Designing a nanobody against a cyanobacterial YcfA family protein

The site on this YcfA family protein from Cyanophyceae posed a problem of mixed chemistry. Its strands and helical surface presented hydrophobic side chains among charged and polar ones. A binder covering such a surface has to bury the nonpolar parts while compensating the polar groups for the water they lose.

Target sequence: MIPITSVFYSVVLVQNLVHQPFSTEVSQSILYIFNIVKKDKLIELLKNSPNNVKFSDIRKLLELEGFALDRITGSHHIFKKDETILVIPVHNNRVKSVYIKRVLELIEGEQS

Starting nanobody: EVQLVESGGGLVQAGGSLRLSCVASGIDVSTSILAWYRQPPGNERDWVATIEGDFIDYADSVKGRFTVSRDNAKNTLYLQMNSLEPEDTATYYCWDIRNNIWGQGTLVTVSS

Modelled complex:
């Protein structure tokens, strides 16, 4: 895993030191690296504080992992990525820690 | 074609018990993500319980009183309802989350 702080500083330094217009390929590379940093930060936050998590935080992580919100039925928010379905019950904009842990286990299994 | 058929509803006195059945065809209950929902008269549909593999989660209002189980040989999902209260009066639905298929429901009336 690339260290988050190293990737972030590299992107910032390149932009500050270069006075050239960005090409489409460079801009997409910068956005890709930024999204990796956001994802890794969210993973660390949720691993350290899985209780009383805001739905917006887990949704951001799921979207960065390639899941899309497919539908909402009652409290159940159904996310899909290819053949994988994740069912996330949401109450008062919060998600129970057991679902946070299940998401993190899925994501870590894919990275190994 | 996926079909879900609920049964076992009826009239029961407060403090009583009922077991609801959801017989499935077109899916395998052992590998499905299934839920029980209920709709009280004049109200919106409320989540009751979800089962995925060995993972089961319950709404707080029914935890400790209701139990979800499966009989894989009969391809059937069960809801054992104990210590019933008048507030449990509702039409109970079985839901196949992946295929977004609902049963027709079975009415449970709890009298005081």
């Amino acid at each position: 895993m690339i260290p988050i702080t190293s990737v972030f500083y590299s992107v910032v330094l390149v932009q500050n030191l270069v006075h050239q217009p960005f090409s489409t390929e460079v801009s997409q590379s910068i956005l890709y690296i930024f999204n990796i940093v956001k994802k890794d930060k969210l993973i660390e936050l949720l691993k350290n504080s899985p209780n009383n998590v805001k739905f917006s935080d887990i949704r951001k992580l799921l979207e960065l992992e390639g899941f899309a919100l497919d539908r909402i039925t009652g409290s159940h928010h159904i996310f899909k990525k290819d053949e994988t379905i994740l069912v996330i019950p949401v109450h008062n904009n919060r998600v129970k820690s057991v679902y946070i842990k299940r998401v993190l286990e899925l994501i870590e299994g894919e990275q190994s | 074609e996926v079909q879900l058929v609920e049964s076992g509803g009826g009239l029961v006195q407060a403090g009583g018990s009922l077991r609801l059945s959801c017989v499935a065809s077109g899916i395998d209950v052992s590998t499905s993500i299934l839920a029980w929902y209920r709709q009280p008269p004049g109200n919106e549909r409320d989540w009751v319980a979800t089962i995925e593999g060995d993972f089961i989660d319950y709404a707080d209002s029914v935890k400790g009183r209701f139990t979800v189980s499966r009989d894989n040989a009969k391809n059937t999902l069960y809801l054992q309802m104990n210590s019933l209260e008048p507030e449990d009066t509702a039409t109970y639905y079985c839901w196949d989350i992946r295929n977004n298929i609902w049963g027709q429901g079975t009415l449970v009336t709890v009298s005081s």

All structures and binding effects described here were computed, not measured. Numbering runs sequentially along each chain rather than following an antibody scheme. Mutations are always in the binder, and each candidate was made from and compared with the reference, meaning the best design up to that point.

1. I33→A gave a poorer predicted binder. In CDR1, I33 had rested against the target's strand residues I85 and V87. Alanine probably left that hydrophobic patch poorly covered, although the candidate could not be placed reliably on the target. The starting design remained the reference.

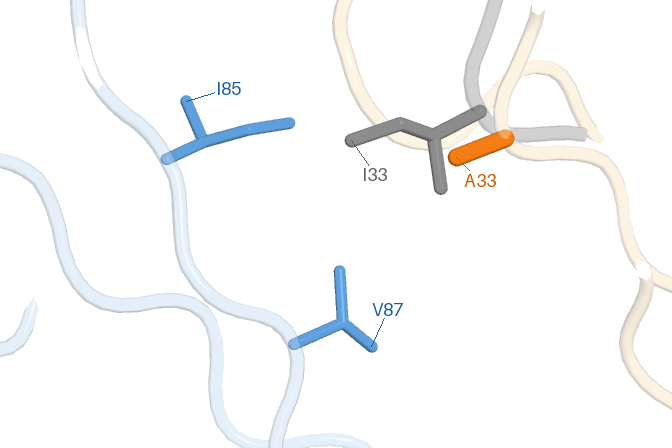
I33→A beside target I85 and V87, with the old side chain in gray, the new one in orange and target residues in blue. The close-ups each come from a single predicted structure, whose polar contacts are dashed; the text goes by what most predictions agree on, which may be fewer bonds.

2. D57→E/I97→T/R98→S/N100→Y underperformed in silico. Binder D57 had formed a salt bridge with target K96 and a hydrogen bond with target Y99. In CDR3, I97 had covered target I78 and V87, R98 had engaged target E83 and I85, and N100 had leaned on target R71. No dependable binding geometry emerged, and the loss could not be assigned to any single mutation.

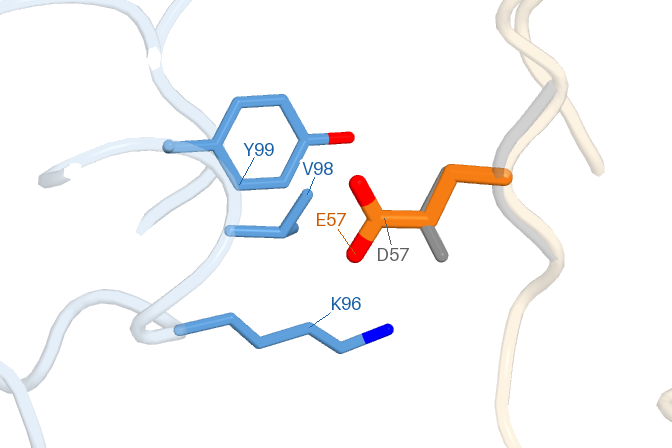
D57→E, overlaid on the reference pose, with target K96, V98 and Y99.

3. I33→W/E52→N/F55→M/N99→Y was predicted to stabilize the complex greatly. W33 retained the contacts with target I85 and V87, extended to target L86, Y99 and R102, and hydrogen-bonded to the I85 backbone. A broad indole with an NH donor plausibly suited this meeting of strand and helix, though its contribution was not isolated here. N52 replaced a salt bridge to target R102 with a hydrogen bond, while binder D54 took up an ion pair with that arginine. M55 stayed against target V98 and Y99, and the binder's new Y99 only grazed target R71. Some framework contacts with target T73 and H76 disappeared. This candidate became the reference.

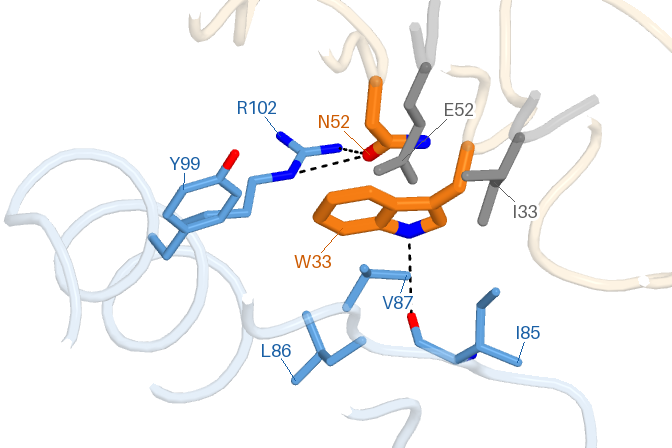
I33→W and E52→N with target I85, L86, V87, Y99 and R102.

4. For W33→M/T50→V/M55→Q/I97→D, the predicted effect was strongly negative. The mutations removed the indole, deleted the T50 hydroxyl that had suited a hydrogen bond to target H76, and made position 55 more polar. They also put a carboxylate where isoleucine had met target I78 and V87. Any of these could have been costly, and the model offered no trustworthy arrangement to distinguish them.

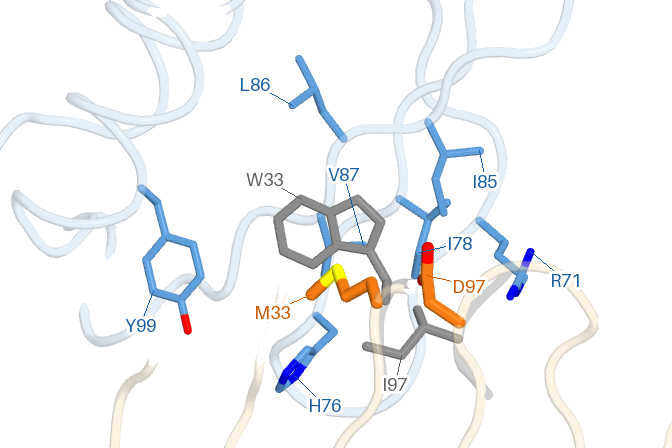
W33→M and I97→D, superimposed on the reference pose, near target R71, I78, I85, V87 and Y99.

5. N52→H/I97→V/R98→K/N100→T was a poorer predicted binder. Locally, little seemed amiss: H52 hydrogen-bonded to target R102, V97 contacted the hydrophobic strand residues, K98 paired with target E83, and T100 hydrogen-bonded to target R71. Elsewhere, binder Y37 and Y58 lost hydrogen bonds to target H76 and K96, respectively, and binder D57 lost contact with target V98. Those indirect losses may have outweighed the local gains.

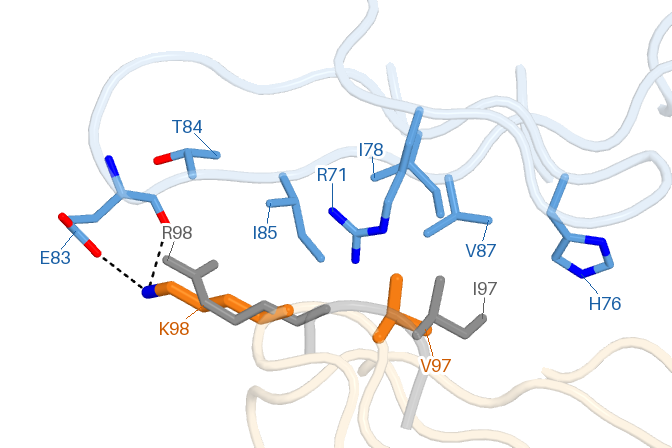
I97→V and R98→K with target R71, I78, E83, I85 and V87.

6. I56→V/D57→E underperformed badly in silico. I56 had made no persistent target contact, whereas D57 had nestled among target K96, V98 and Y99, supplying both a salt bridge and a hydrogen bond. Glutamate keeps the charge, but its extra methylene may have displaced the carboxylate. The binding mode became uncertain, and an effect of V56 on CDR2 shape could not be excluded.

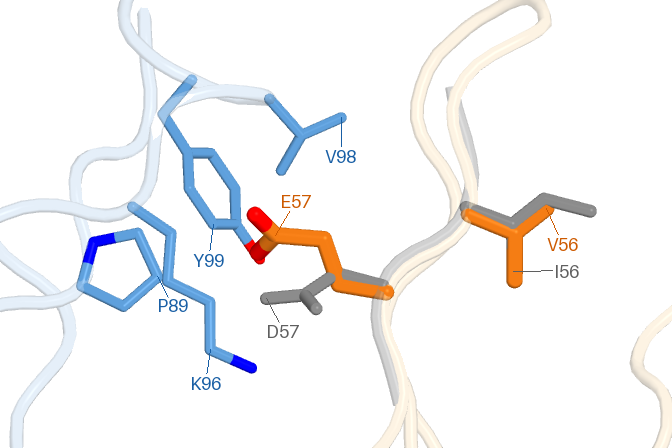
I56→V/D57→E, laid over the reference pose, with target P89, K96, V98 and Y99.

7. M55→S was predicted to destabilize the complex severely. Methionine had lain against V98 and Y99 on the target helix, and the serine candidate had no reliable placement. A short, polar side chain probably could not reach or shield that surface as the flexible thioether had.

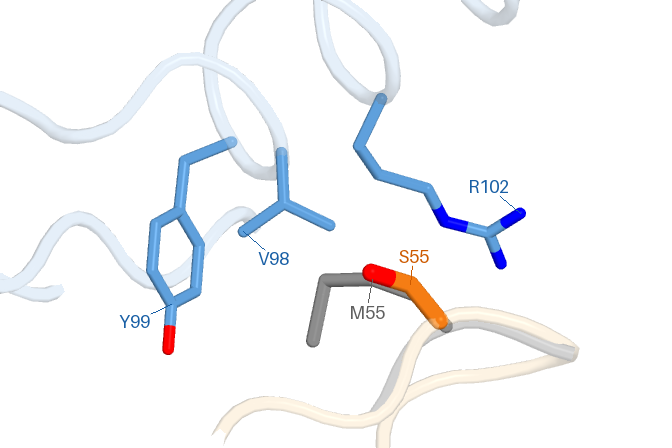
M55→S, overlaid on the reference pose, beside target V98, Y99 and R102.

8. W33→Y produced a far poorer predicted binder. Tryptophan had stretched from target I85 to target Y99 and R102 while hydrogen-bonding to the strand backbone. With tyrosine, no convincing complex was found. This single mutation suggested that aromatic character alone was insufficient, and that the indole's shape or donor position mattered.

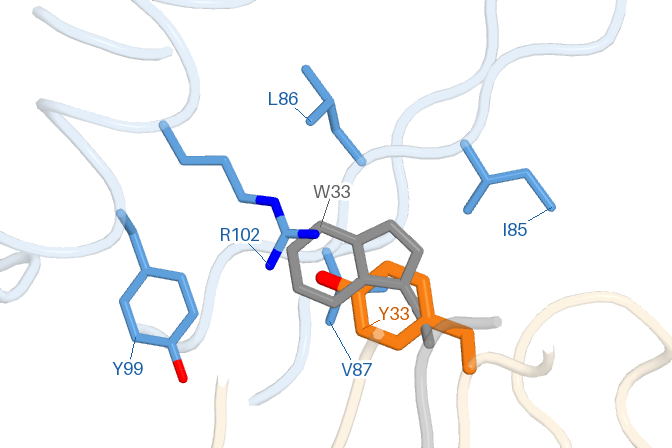
W33→Y with target I85, L86, V87, Y99 and R102.

9. R98→K had a positive predicted effect. Lysine preserved the salt bridge to target E83, the hydrogen bond to its backbone and the contact with target I85. The backbone hydrogen bond from position 98 to target R71 disappeared, while binder I97 gained contact with I85. The slimmer cation may have let CDR3 settle more closely against the strand. K98 was carried forward.

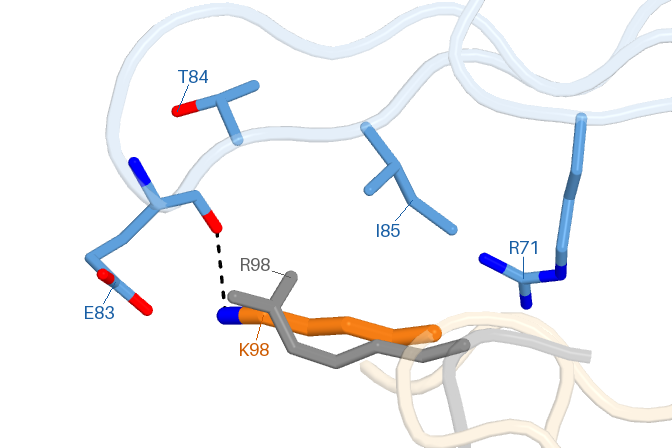
R98→K near target R71, E83, T84 and I85.

10. D28→I outperformed the reference in silico. Neither residue at this CDR1 position contacted the target consistently. Elsewhere, binder M55 gained contact with target R102, while binder D54 lost its salt bridge to it. These shifts did not clearly explain the improvement. I28 joined the reference.

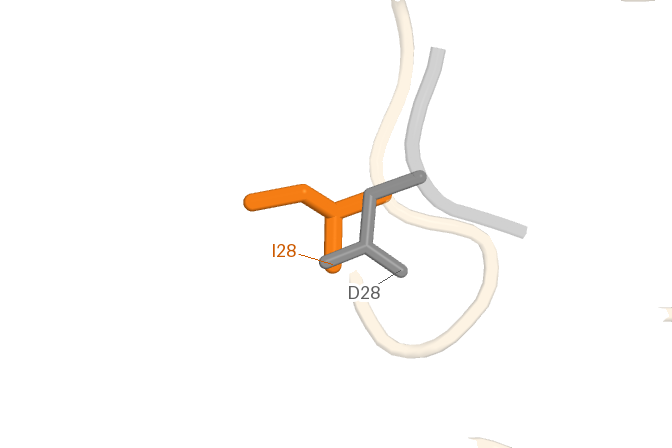
D28→I, with no target residue near enough to be shown.

11. N52→H/M55→W/I97→S/N100→W had a strongly negative predicted effect. N52 and M55 had engaged the target helix around R102, I97 had covered target I78, I85 and V87, and N100 had touched target R71. Lost hydrophobic coverage at position 97 or crowding by the larger rings were plausible causes, but the new interface could not be modelled with confidence.

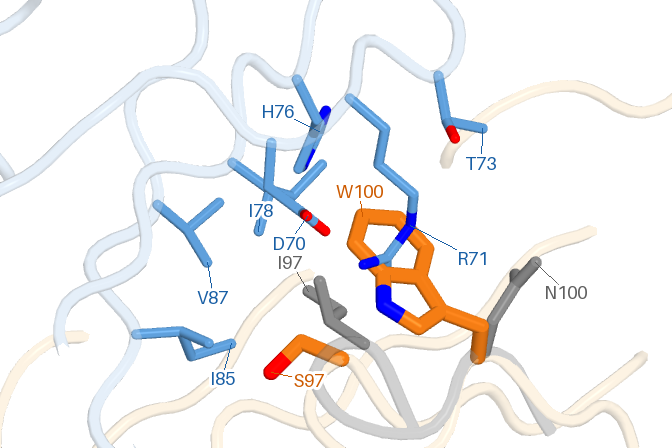
N100→W and I97→S, superimposed on the reference pose, near target R71, T73, I78, I85 and V87.

12. K98→E was predicted to destabilize the complex substantially. Glutamate still touched target I85, and its backbone hydrogen-bonded to target R71, but the interactions with target E83 vanished. Repulsion between the carboxylates was a likely reason. Binder T50 also lost its hydrogen bond to target H76, and binder I97 and N100 parted from target I85 and R71, respectively.

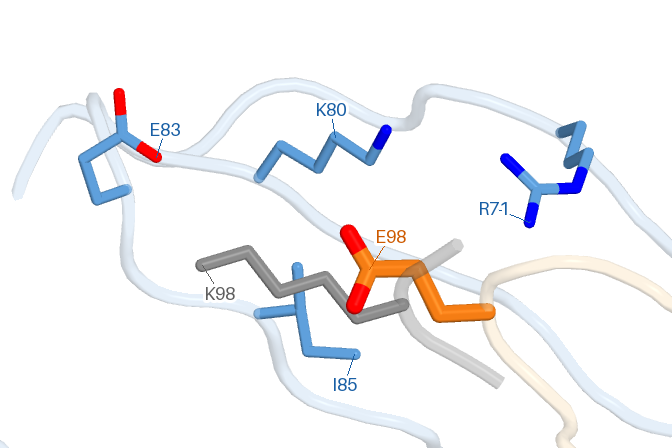
K98→E with target R71, K80, E83 and I85.

13. W33→F/T50→L was a much poorer predicted binder. Neither new side chain could replace the hydrogen bonds that W33 had made to the target I85 backbone and T50 to target H76. Both also changed in size, so poor fit was another possible cause. No well-defined complex emerged, and the two effects were not separated.

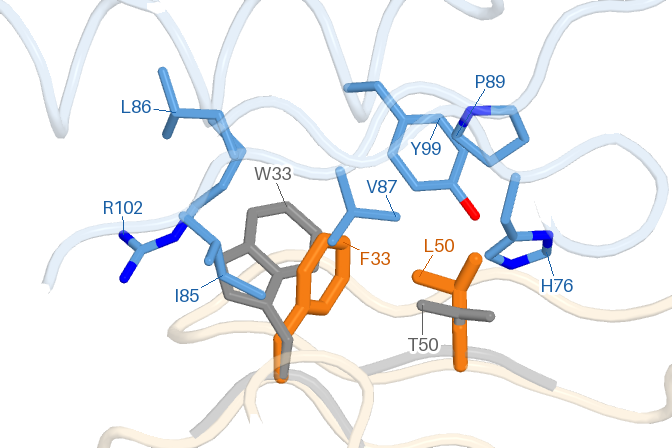
W33→F/T50→L, laid over the reference pose, with target H76, I85, V87, Y99 and R102.

14. K98→R/N100→D underperformed in silico. Arginine hydrogen-bonded to target R71 and the E83 backbone but lacked lysine's salt bridge, and D100 only brushed R71 despite their opposite charges. Binder I97 lost contact with target I85, as did binder M55 with target R102. This fitted the earlier preference for lysine, although D100 may have contributed.

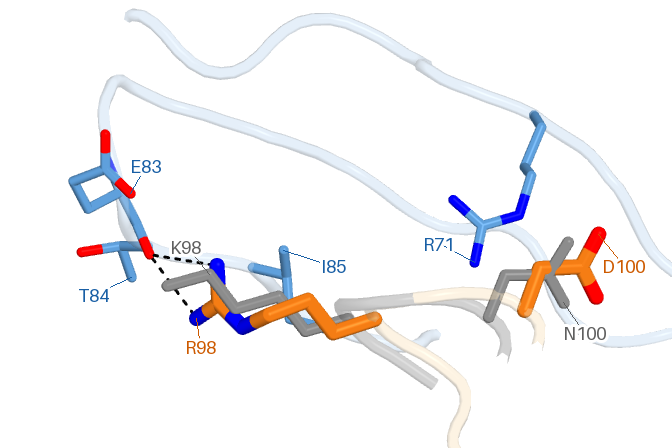
K98→R/N100→D near target R71, E83, T84 and I85.

15. With I97→V, the predicted effect was sharply negative. Valine kept the backbone hydrogen bond to target R71 and still met target I78, I85 and V87. At target R102, the contact from binder M55 gave way to a salt bridge from binder D54. The contacts did not account for so large a loss, though valine, one carbon smaller, may have filled the same space less completely.

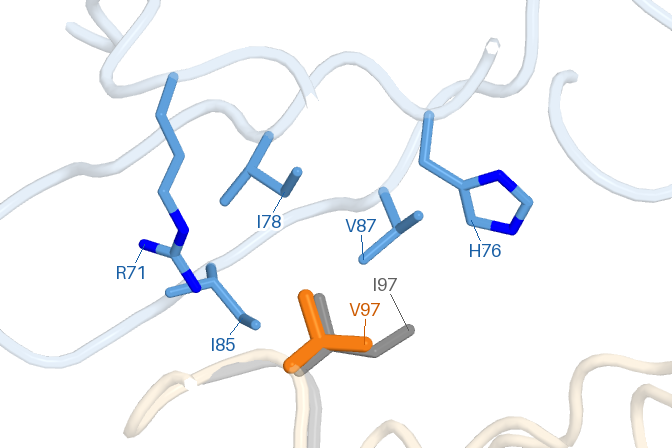
I97→V with target R71, H76, I78, I85 and V87.

16. D54→S/Y58→W gave a better predicted binder. Position 54 had no lasting target contact before or after, and tryptophan, like tyrosine, only skimmed target K96. Binder T50 gained contact with target Y99, binder K63 no longer sat close to the like-charged target K96, and binder N100 lost contact with target R71. A small repositioning may have eased repulsion, but neither mutation could be credited alone. Both were kept.

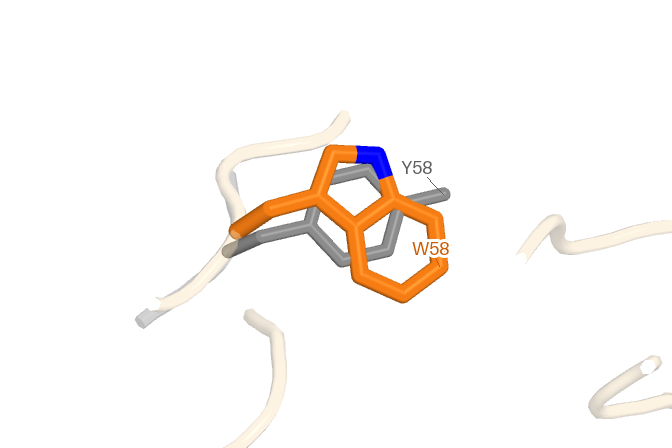
Y58→W, with no target residue close enough to appear.

The last candidate was the best overall and a far better predicted binder than the start, with a confidently modelled interface. It carried D28→I/I33→W/E52→N/D54→S/F55→M/Y58→W/R98→K/N99→Y.

Final nanobody: EVQLVESGGGLVQAGGSLRLSCVASGIIVSTSWLAWYRQPPGNERDWVATINGSMIDWADSVKGRFTVSRDNAKNTLYLQMNSLEPEDTATYYCWDIKYNIWGQGTLVTVSS

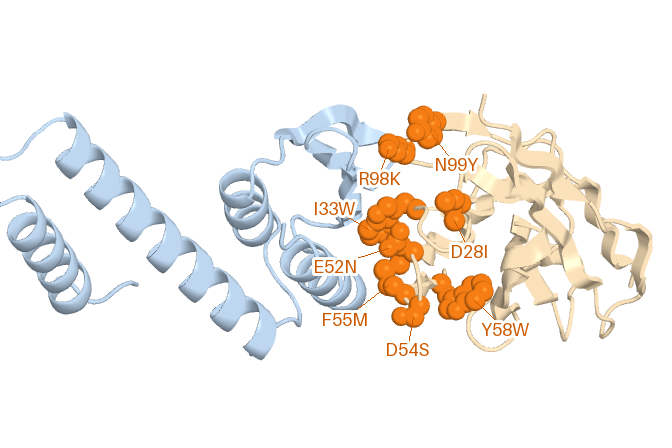
The final complex, with the target in pale blue, the binder in pale orange and side chains that differ from the start as orange spheres.

For this target, the predictions favored a closely fitted hydrophobic center. That meant tryptophan at binder position 33 to span strand and helix and hydrogen-bond to the target backbone, isoleucine at 97 over target I78, I85 and V87, and a sizeable nonpolar residue such as methionine at 55 against the helix. Around it they favored complementary charges, with binder D57 facing target K96 and binder K98 facing target E83. Binder T50 and N52 supplied hydrogen bonds to target H76 and R102, and binder W95 covered target T73 and H76, although these positions, like 57, were never tested alone. The predictions argued against smaller residues at 33, 55 or 97 and against an acid at 98. Even conservative replacements, such as tyrosine for W33 or valine for I97, carried a large predicted cost.